The binder covered a helical face of Mediator of RNA polymerase II transcription subunit 21 from Kalmanozyma brasiliensis. On this surface, a stretch containing proline, alanine, leucine and arginine lay beside a helix rich in glutamate. The binder was a nanobody (VHH) of 112 residues, numbered here sequentially along the chain, as is the target.

Target sequence: MQITTQGLIECGHRLRAIQTELAHSNAPQLAPLVDAIQNRENTVLRKVVERDQLRKTTLKPEDGQVERDEDEARERIKALDEEVKLVRTEIAELMQEVYAESVELQLAEG

Starting nanobody: EVQLVESGGGLVQAGGSLRLSCVASGIIVSRHTLAWYRQPPGNERDWVATIVKRRGYYADSVKGRFTVSRDNAKNTLYLQMNSLEPEDTATYYCWDAKSQIWGQGTLVTVSS

The two are predicted to dock like this:
């Protein structure tokens, strides 16, 4: 399998963004949840892009200058990974609330 | 009838704090998803924070500075705003998702 971490994250983010926009358009009662999810997905994207740029730019082998910069970059990458995990946990919790509210809306409609 | 009434806005210096209130009638605040939005002068309304059950969720621009909460005995939603910046200047609105009712808004002006 040759799917990159960036490719998997981008595919997941785009799918969630499409689902979020559809829910917002069809059920305005979900808007505060959808707005929160959209914001969190944008945050994940920004952090993943920063992490992947650090991996490409700082951790490439180059002569003579990079050991402390690599240590700082590895610490930042680790922090970004933890931040992304936390934000994804928040997205999952918000999605559970969206699903719960969607079921209630369907039952009210019959 | 559902009504939401915001208060607590005013003029404050950068770095200062304000607490906004949204007093609700016609709904039970603890049973609803509620949110704060703000509209900067001449701009569109932006999402600020959502409270779901006991958890608050925040726009990145306010995270760490703003806290959303509710007081069930007073049927009131709060927004505690700390470390205010001029970019926080806006009319702030509370919103109830289930009833789709906005409050009338309260103006916050942050001077530099």
């Amino acid at each position: 399998m040759q799917i990159t971490t960036q490719g998997l994250i981008e595919c997941g983010h785009r799918l969630r963004a499409i689902q979020t926009e559809l829910a917002h358009s069809n059920a305005p009662q979900l808007a505060p949840l959808v707005d929160a999810i959209q914001n969190r997905e944008n945050t994940v994207l920004r952090k993943v892009v920063e992490r992947d740029q650090l991996r490409k730019t700082t951790l490439k082998p180059e002569d003579g200058q990079v050991e402390r910069d690599e240590d700082e970059a590895r610490e930042r990458i680790k922090a970004l990974d933890e931040e992304v995990k936390l934000v994804r946990t928040e997205i999952a919790e918000l999605m559970q609330e969206v699903y719960a509210e969607s079921v209630e809306l369907q039952l009210a409609e019959g | 009838e559902v009504q939401l009434v915001e208060s607590g806005g005013g003029l404050v210096q950068a770095g200062g704090s304000l607490r906004l209130s949204c007093v609700a009638s016609g709904i039970i605040v603890s049973r609803h998803t509620l949110a704060w939005y703000r509209q900067p002068p001449g701009n569109e309304r932006d999402w600020v924070a959502t409270i779901v059950k006991r958890r608050g969720y925040y726009a990145d621009s306010v995270k760490g500075r703003f806290t959303v909460s509710r007081d069930n005995a007073k049927n009131t939603l709060y927004l505690q705003m700390n470390s205010l910046e001029p970019e926080d200047t806006a009319t702030y609105y509370c919103w109830d998702a289930k009833s789709q009712i906005w409050g009338q808004g309260t103006l916050v002006t942050v001077s530099s």

Every structure and outcome here reflects a computer model's view of the interface, and none was measured in a laboratory. Each step mutated the baseline, meaning the best design up to that point, and was judged against it.

## Step 1: Lys98

The variant with serine in place of Lys98, in CDR3, was predicted to be a weaker binder than the baseline. The lysine had formed a salt bridge with target Glu104, which a short, neutral serine cannot reproduce. That loss may have mattered, although the variant could not be placed reliably on the target. Lys98 stayed.

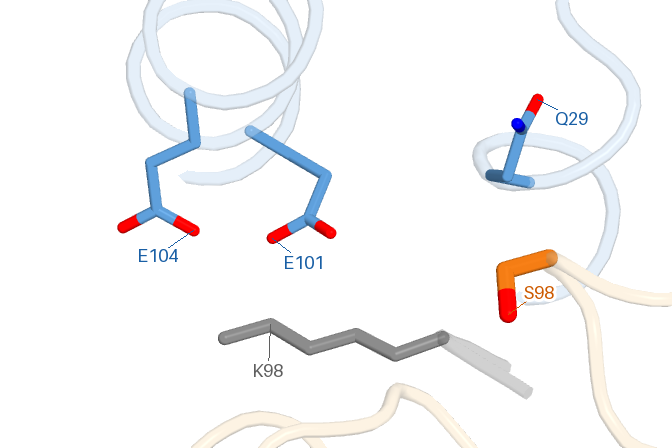
Serine in place of Lys98 near target Gln29, Glu101 and Glu104, with the old side chain gray, the new one orange and the target's residues blue. Dashes in these pictures mark polar contacts in a single prediction; the text goes by what most predictions agree on, which may be fewer bonds.

## Step 2: Arg55

With tryptophan in place of Arg55, in CDR2, predicted affinity fell sharply. The arginine had paired with target Glu93. Tryptophan removed the charge and brought a large, rigid ring to an acidic surface, but the modelled complex was too uncertain to show which mattered. The mutation was dropped.

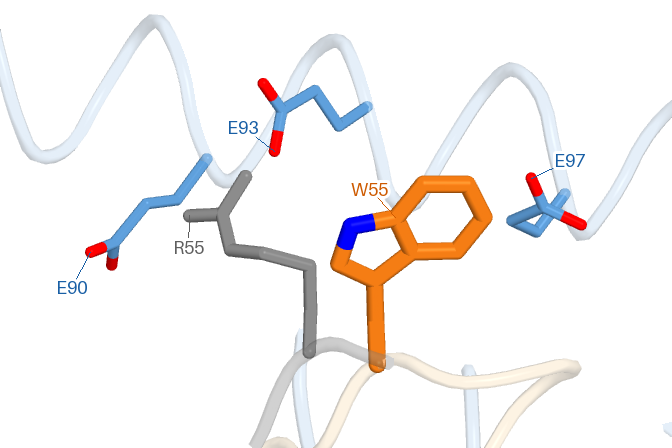
Tryptophan in place of Arg55, with target Glu90, Glu93 and Glu97.

## Step 3: Thr50 and Arg55

The binder with aspartate in place of Thr50 and glycine in place of Arg55 was expected to bind less avidly than the baseline. Thr50, in CDR2, had rested against target Pro32 and hydrogen-bonded to its backbone, while Arg55 had paired with target Glu93. A charge beside the proline or a more flexible loop could each have been costly. No dependable binding geometry emerged, and neither mutation was kept.

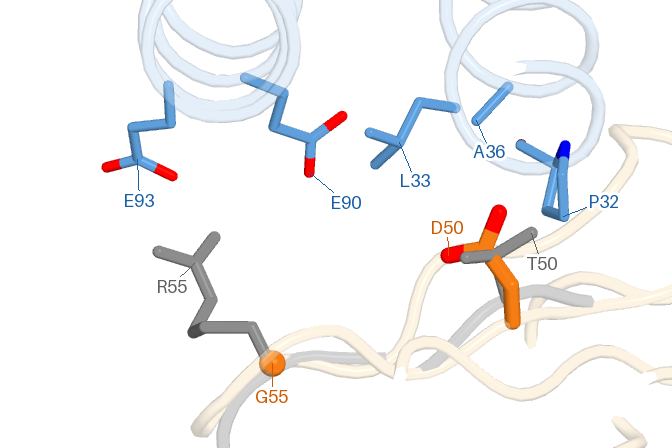
Aspartate in place of Thr50 and glycine in place of Arg55, overlaid on the earlier pose near target Pro32, Leu33 and Glu93.

## Step 4: Arg55

Introducing leucine in place of Arg55 left predicted affinity about the same. The salt bridge to target Glu93 gave way to only a glancing contact. This suggested that the charge was dispensable in this baseline, and that its loss alone did not explain the tryptophan result. With no gain, arginine remained.

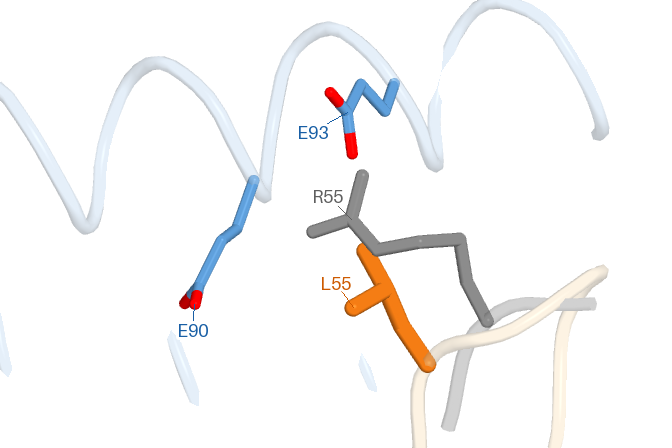
Leucine in place of Arg55, beside target Glu90 and Glu93.

## Step 5: Ala97

The variant with asparagine in place of Ala97, in CDR3, was modelled as a stronger binder than the baseline. Alanine had only leaned on target Pro32. Asparagine kept that contact, added packing against target Gln29, and hydrogen-bonded to both the Gln29 backbone and target Glu101. Its amide probably helped by linking the two stretches of the site.

Elsewhere, binder Thr33 reached target Pro32 and binder Lys98 paired with target Glu101, while binder Gln100 lost touch with target Gln29. This design became the baseline.

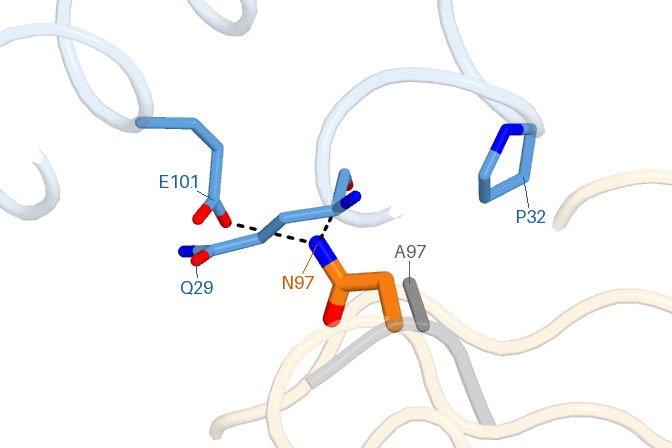
Asparagine in place of Ala97, among target Gln29, Pro32 and Glu101.

## Step 6: Val52 and Trp95

Predicted affinity dropped steeply with tyrosine in place of Val52 and histidine in place of Trp95. Val52, in CDR2, had sat against target Glu97, and Trp95, in CDR3, against target Pro32. Tyrosine may have crowded its site, and histidine offered the proline a smaller, more polar ring. The variant's position on the target was unresolved and the two effects were inseparable. Both were discarded.

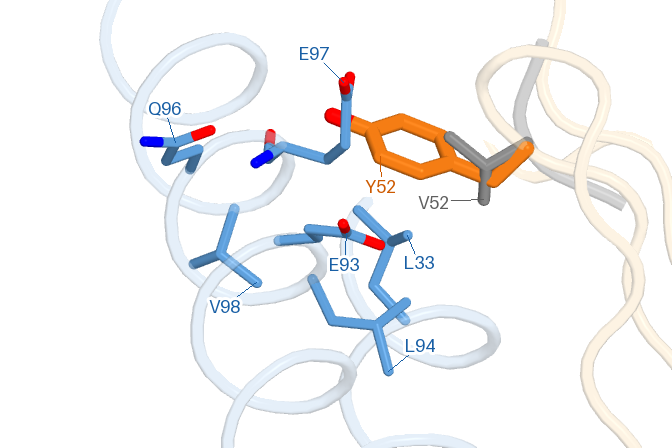
Tyrosine in place of Val52, overlaid on the earlier pose near target Leu33, Leu94 and Glu97.

## Step 7: Ala35 and Tyr58

The binder with threonine in place of Ala35 and histidine in place of Tyr58 was predicted to hold the target less tightly than the baseline. Threonine, in CDR1, pressed on target Pro32, which alanine had only grazed. Histidine, in CDR2, kept the backbone hydrogen bond to target Arg40, and binder Asp60 gained one to target Asn39.

However, binder Thr33 lost its packing on target Pro32 and Leu33, and binder Tyr37 its packing on target Asp35. The larger threonine may have displaced these neighbours, but it was never tested alone. The baseline stood.

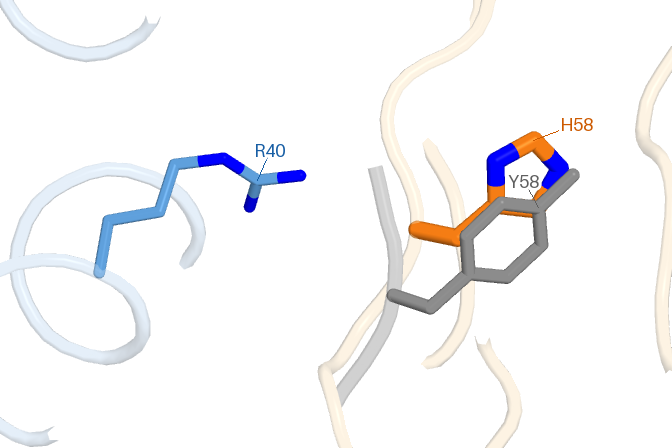
Histidine in place of Tyr58, next to target Arg40.

## Step 8: Thr33

Introducing phenylalanine in place of Thr33, in CDR1, decreased computed affinity. Threonine had touched target Pro32 and Leu33. The ring kept Leu33 but traded the proline for target Glu101, and binder Asp60 lost its hydrogen bond to target Thr43. A compact side chain seemed to fit better here, so Thr33 was retained.

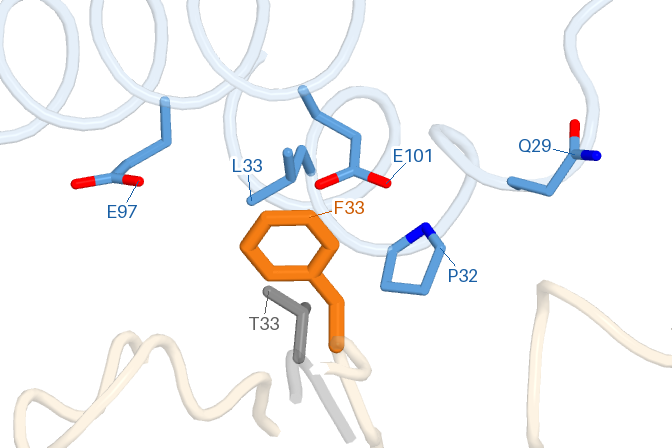
Phenylalanine in place of Thr33, with target Pro32, Leu33 and Glu101.

## Step 9: Tyr57

The variant with phenylalanine in place of Tyr57, in CDR2, was a stronger predicted binder than the baseline. Tyrosine had lain against target Ala36, Glu90 and Leu94 and hydrogen-bonded to target Glu93. Phenylalanine lost the Ala36 contact and the hydrogen bond, and packed against Glu90, Glu93 and Leu94.

The hydroxyl was apparently unnecessary, perhaps because a plain ring sat more comfortably on the leucine and the glutamates' carbon chains. Although binder Lys98 lost its salt bridge to target Glu101, Phe57 was carried forward.

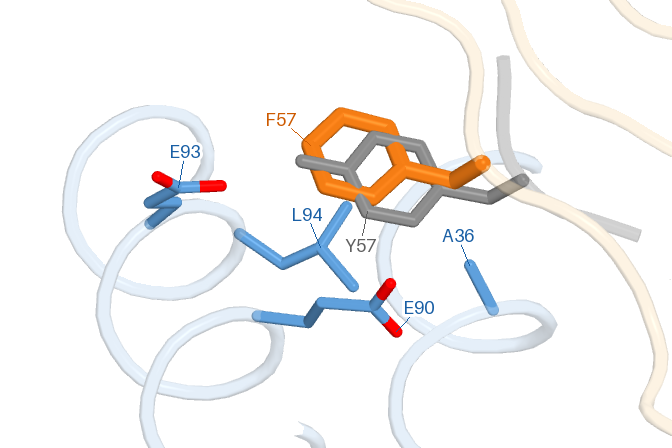
Phenylalanine in place of Tyr57, against target Ala36, Glu90, Glu93 and Leu94.

## Step 10: Phe57 and Tyr58

With asparagine in place of Phe57 and tryptophan in place of Tyr58, modelled affinity went down. Asn57 made no lasting contact with the target. Trp58 took over the packing on target Glu90 and Leu94 but gave up the backbone hydrogen bond to target Arg40, and binder Arg55 gained a salt bridge to target Glu97. The neighbouring ring seemed only a partial substitute for Phe57, and the pair was set aside.

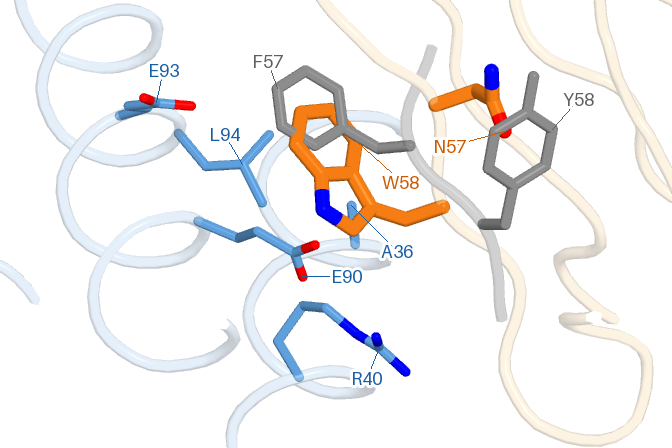
Asparagine in place of Phe57 and tryptophan in place of Tyr58, with target Arg40, Glu90, Glu93 and Leu94.

## Step 11: Arg55 and Gln100

The binder with phenylalanine in place of Arg55 and serine in place of Gln100 was expected to bind far less avidly than the baseline. Arg55 had paired with target Glu93, and Gln100, in CDR3, had rested on target Pro28. The variant had no trustworthy placement. The result echoed the earlier aromatic at position 55, though shortening residue 100 could also have contributed. Neither mutation was adopted.

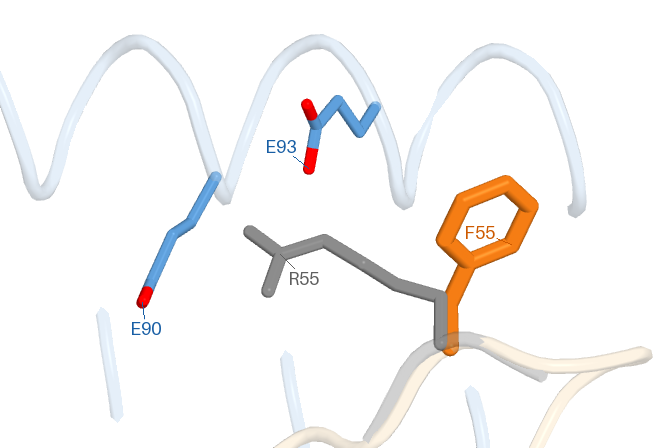
Phenylalanine in place of Arg55, overlaid on the earlier pose beside target Glu90 and Glu93.

## Step 12: Tyr58 and Gln100

Introducing asparagine in place of Tyr58 and leucine in place of Gln100 increased predicted affinity. Asn58 preserved the backbone hydrogen bond to target Arg40. Leu100 covered target Gln29 as well as Pro28, a plausible fit for a nonpolar side chain.

Binder Val52, Lys53 and Phe57 gained packing on target Leu33, Glu97 and Arg40, respectively. Binder Lys63 lost a salt bridge to target Glu90 but also escaped the like charge of Arg40. Neither mutation could be credited alone, and both entered the baseline.

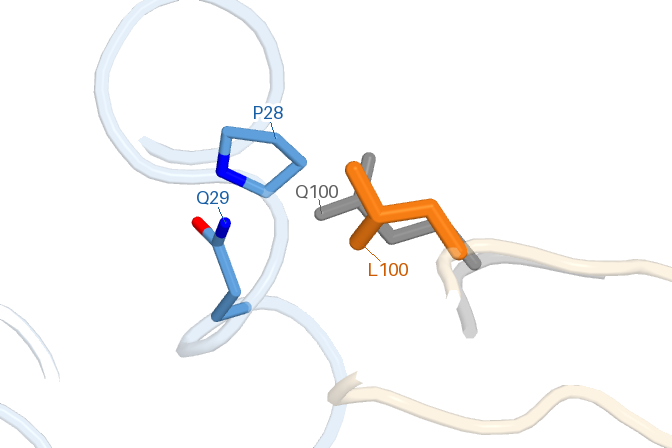
Leucine in place of Gln100, against target Pro28 and Gln29.

## Step 13: Phe57

The variant with valine in place of Phe57 was computed to be a much weaker binder than the baseline. The ring had spanned target Arg40, Glu90, Glu93 and Leu94, whereas valine reached only Leu94. Binder Asp60 gained a salt bridge to Arg40, but binder Lys63 again approached that positive charge. Valine was probably too short for the patch, and Phe57 stayed.

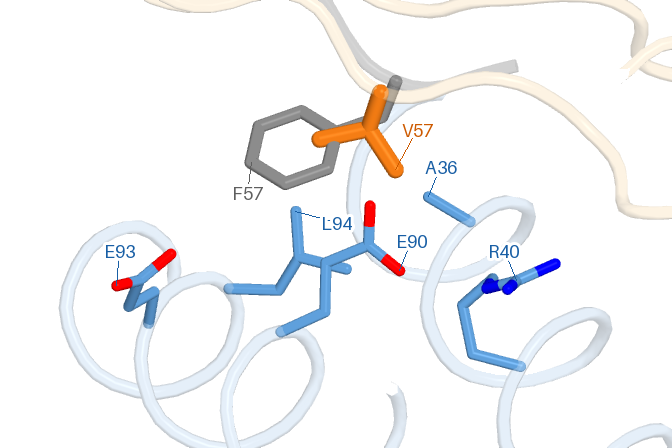
Valine in place of Phe57, with target Arg40, Glu90, Glu93 and Leu94.

## Step 14: Asn58

With histidine in place of Asn58, predicted affinity was essentially flat. Both residues hydrogen-bonded to target Arg40 through their backbone, which probably explained why the side chain mattered little. Asn58 was kept.

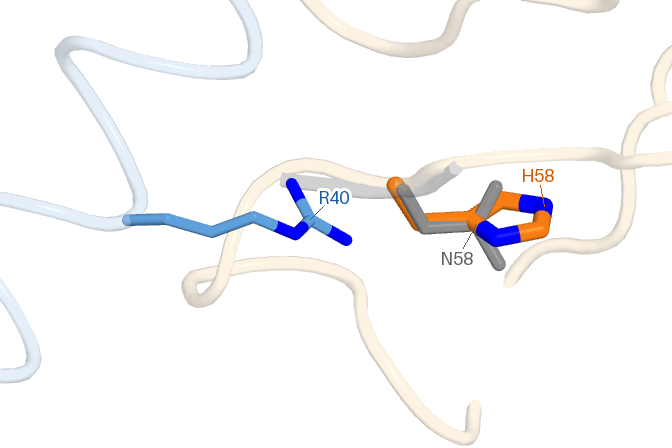
Histidine in place of Asn58, next to target Arg40.

## Step 15: Phe57

The binder with methionine in place of Phe57 was predicted to bind much less avidly than the baseline. Methionine still touched target Glu90 and Leu94 but lost Arg40 and Glu93, and a regained hydrogen bond from binder Asp60 to target Thr43 did not compensate. Taken with valine, this suggested that the site needed a broad, flat ring as well as hydrophobicity. The baseline was unchanged.

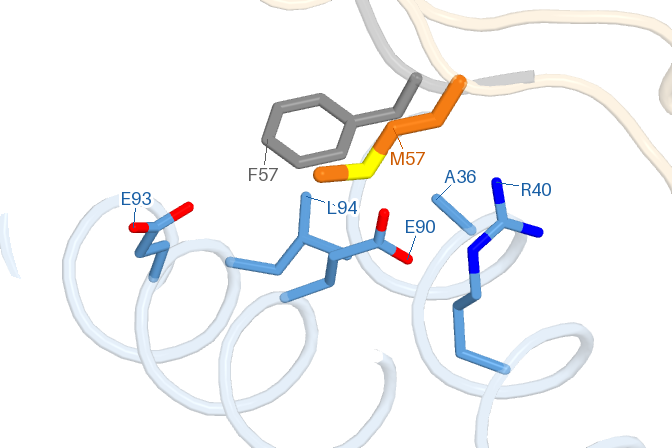
Methionine in place of Phe57, among target Arg40, Glu90, Glu93 and Leu94.

## Step 16: Arg55

Introducing leucine in place of Arg55 on this baseline greatly decreased predicted affinity. By now the arginine formed salt bridges with target Glu90 and Glu93 and also packed along Glu93. Leucine lay against target Glu90 and Leu94 without pairing either charge. Binder Lys98 also lost its salt bridge to target Glu101, which had returned in the baseline.

The same mutation had been neutral in step 4, so the arginine had probably grown more important as the interface changed around it. Arg55 remained.

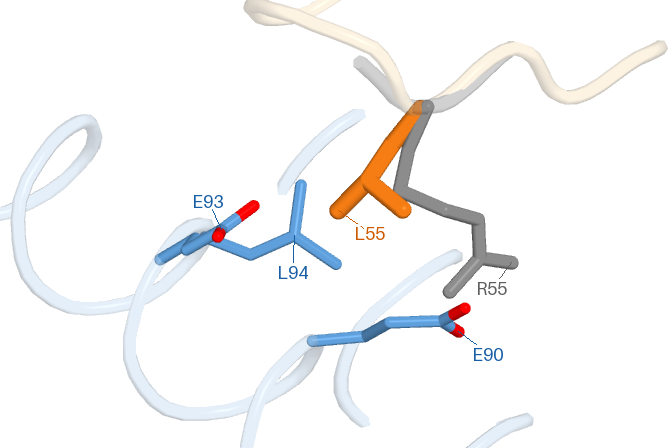
Leucine in place of Arg55, with the old binder overlaid on the new pose near target Glu90, Glu93 and Leu94.

## The resulting design

The best design was the one from step 12, carrying phenylalanine in place of Tyr57, asparagine in place of both Tyr58 and Ala97, and leucine in place of Gln100. It was predicted to bind far better than the starting nanobody, with moderate confidence in the modelled interface.

Final nanobody: EVQLVESGGGLVQAGGSLRLSCVASGIIVSRHTLAWYRQPPGNERDWVATIVKRRGFNADSVKGRFTVSRDNAKNTLYLQMNSLEPEDTATYYCWDNKSLIWGQGTLVTVSS

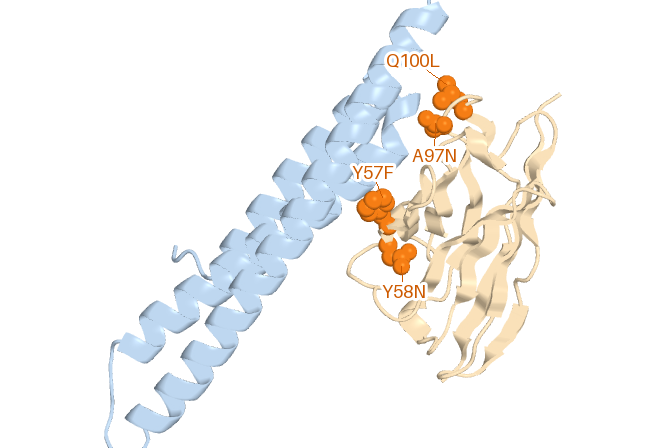
The whole final complex, with the target pale blue, the binder pale orange and the side chains that differ from the start as orange spheres.

## What the target wants

The predictions favored close packing around target Pro28, Gln29, Pro32 and Leu33. The binder supplied it with compact residues at 33, 50 and 52, tryptophan at 95 and leucine at 100, while asparagine at 97 linked target Gln29 to Glu101. Framework residues Tyr37, Trp47 and Asp60 covered the target's stretch from Asp35 to Arg46, but were never varied.

Along the acidic helix, the predictions favored phenylalanine at binder position 57, over target Leu94, and positive charges facing the glutamates. Binder Arg55 met target Glu90 and Glu93, Lys98 met Glu101 and Glu104, and the untested Lys53 met Glu97. Position 58 bound through its backbone and accepted asparagine or histidine equally.

The modelling argued against nonaromatic residues at binder position 57, aromatic rings at 33 or 55, and removing the charge at 98. Changes at 35, 50, 52 and 95 fared poorly only in pairs, so their individual effects remained open. A mutation predicted to be harmless on one baseline, as leucine at 55 was, needed checking again on the next.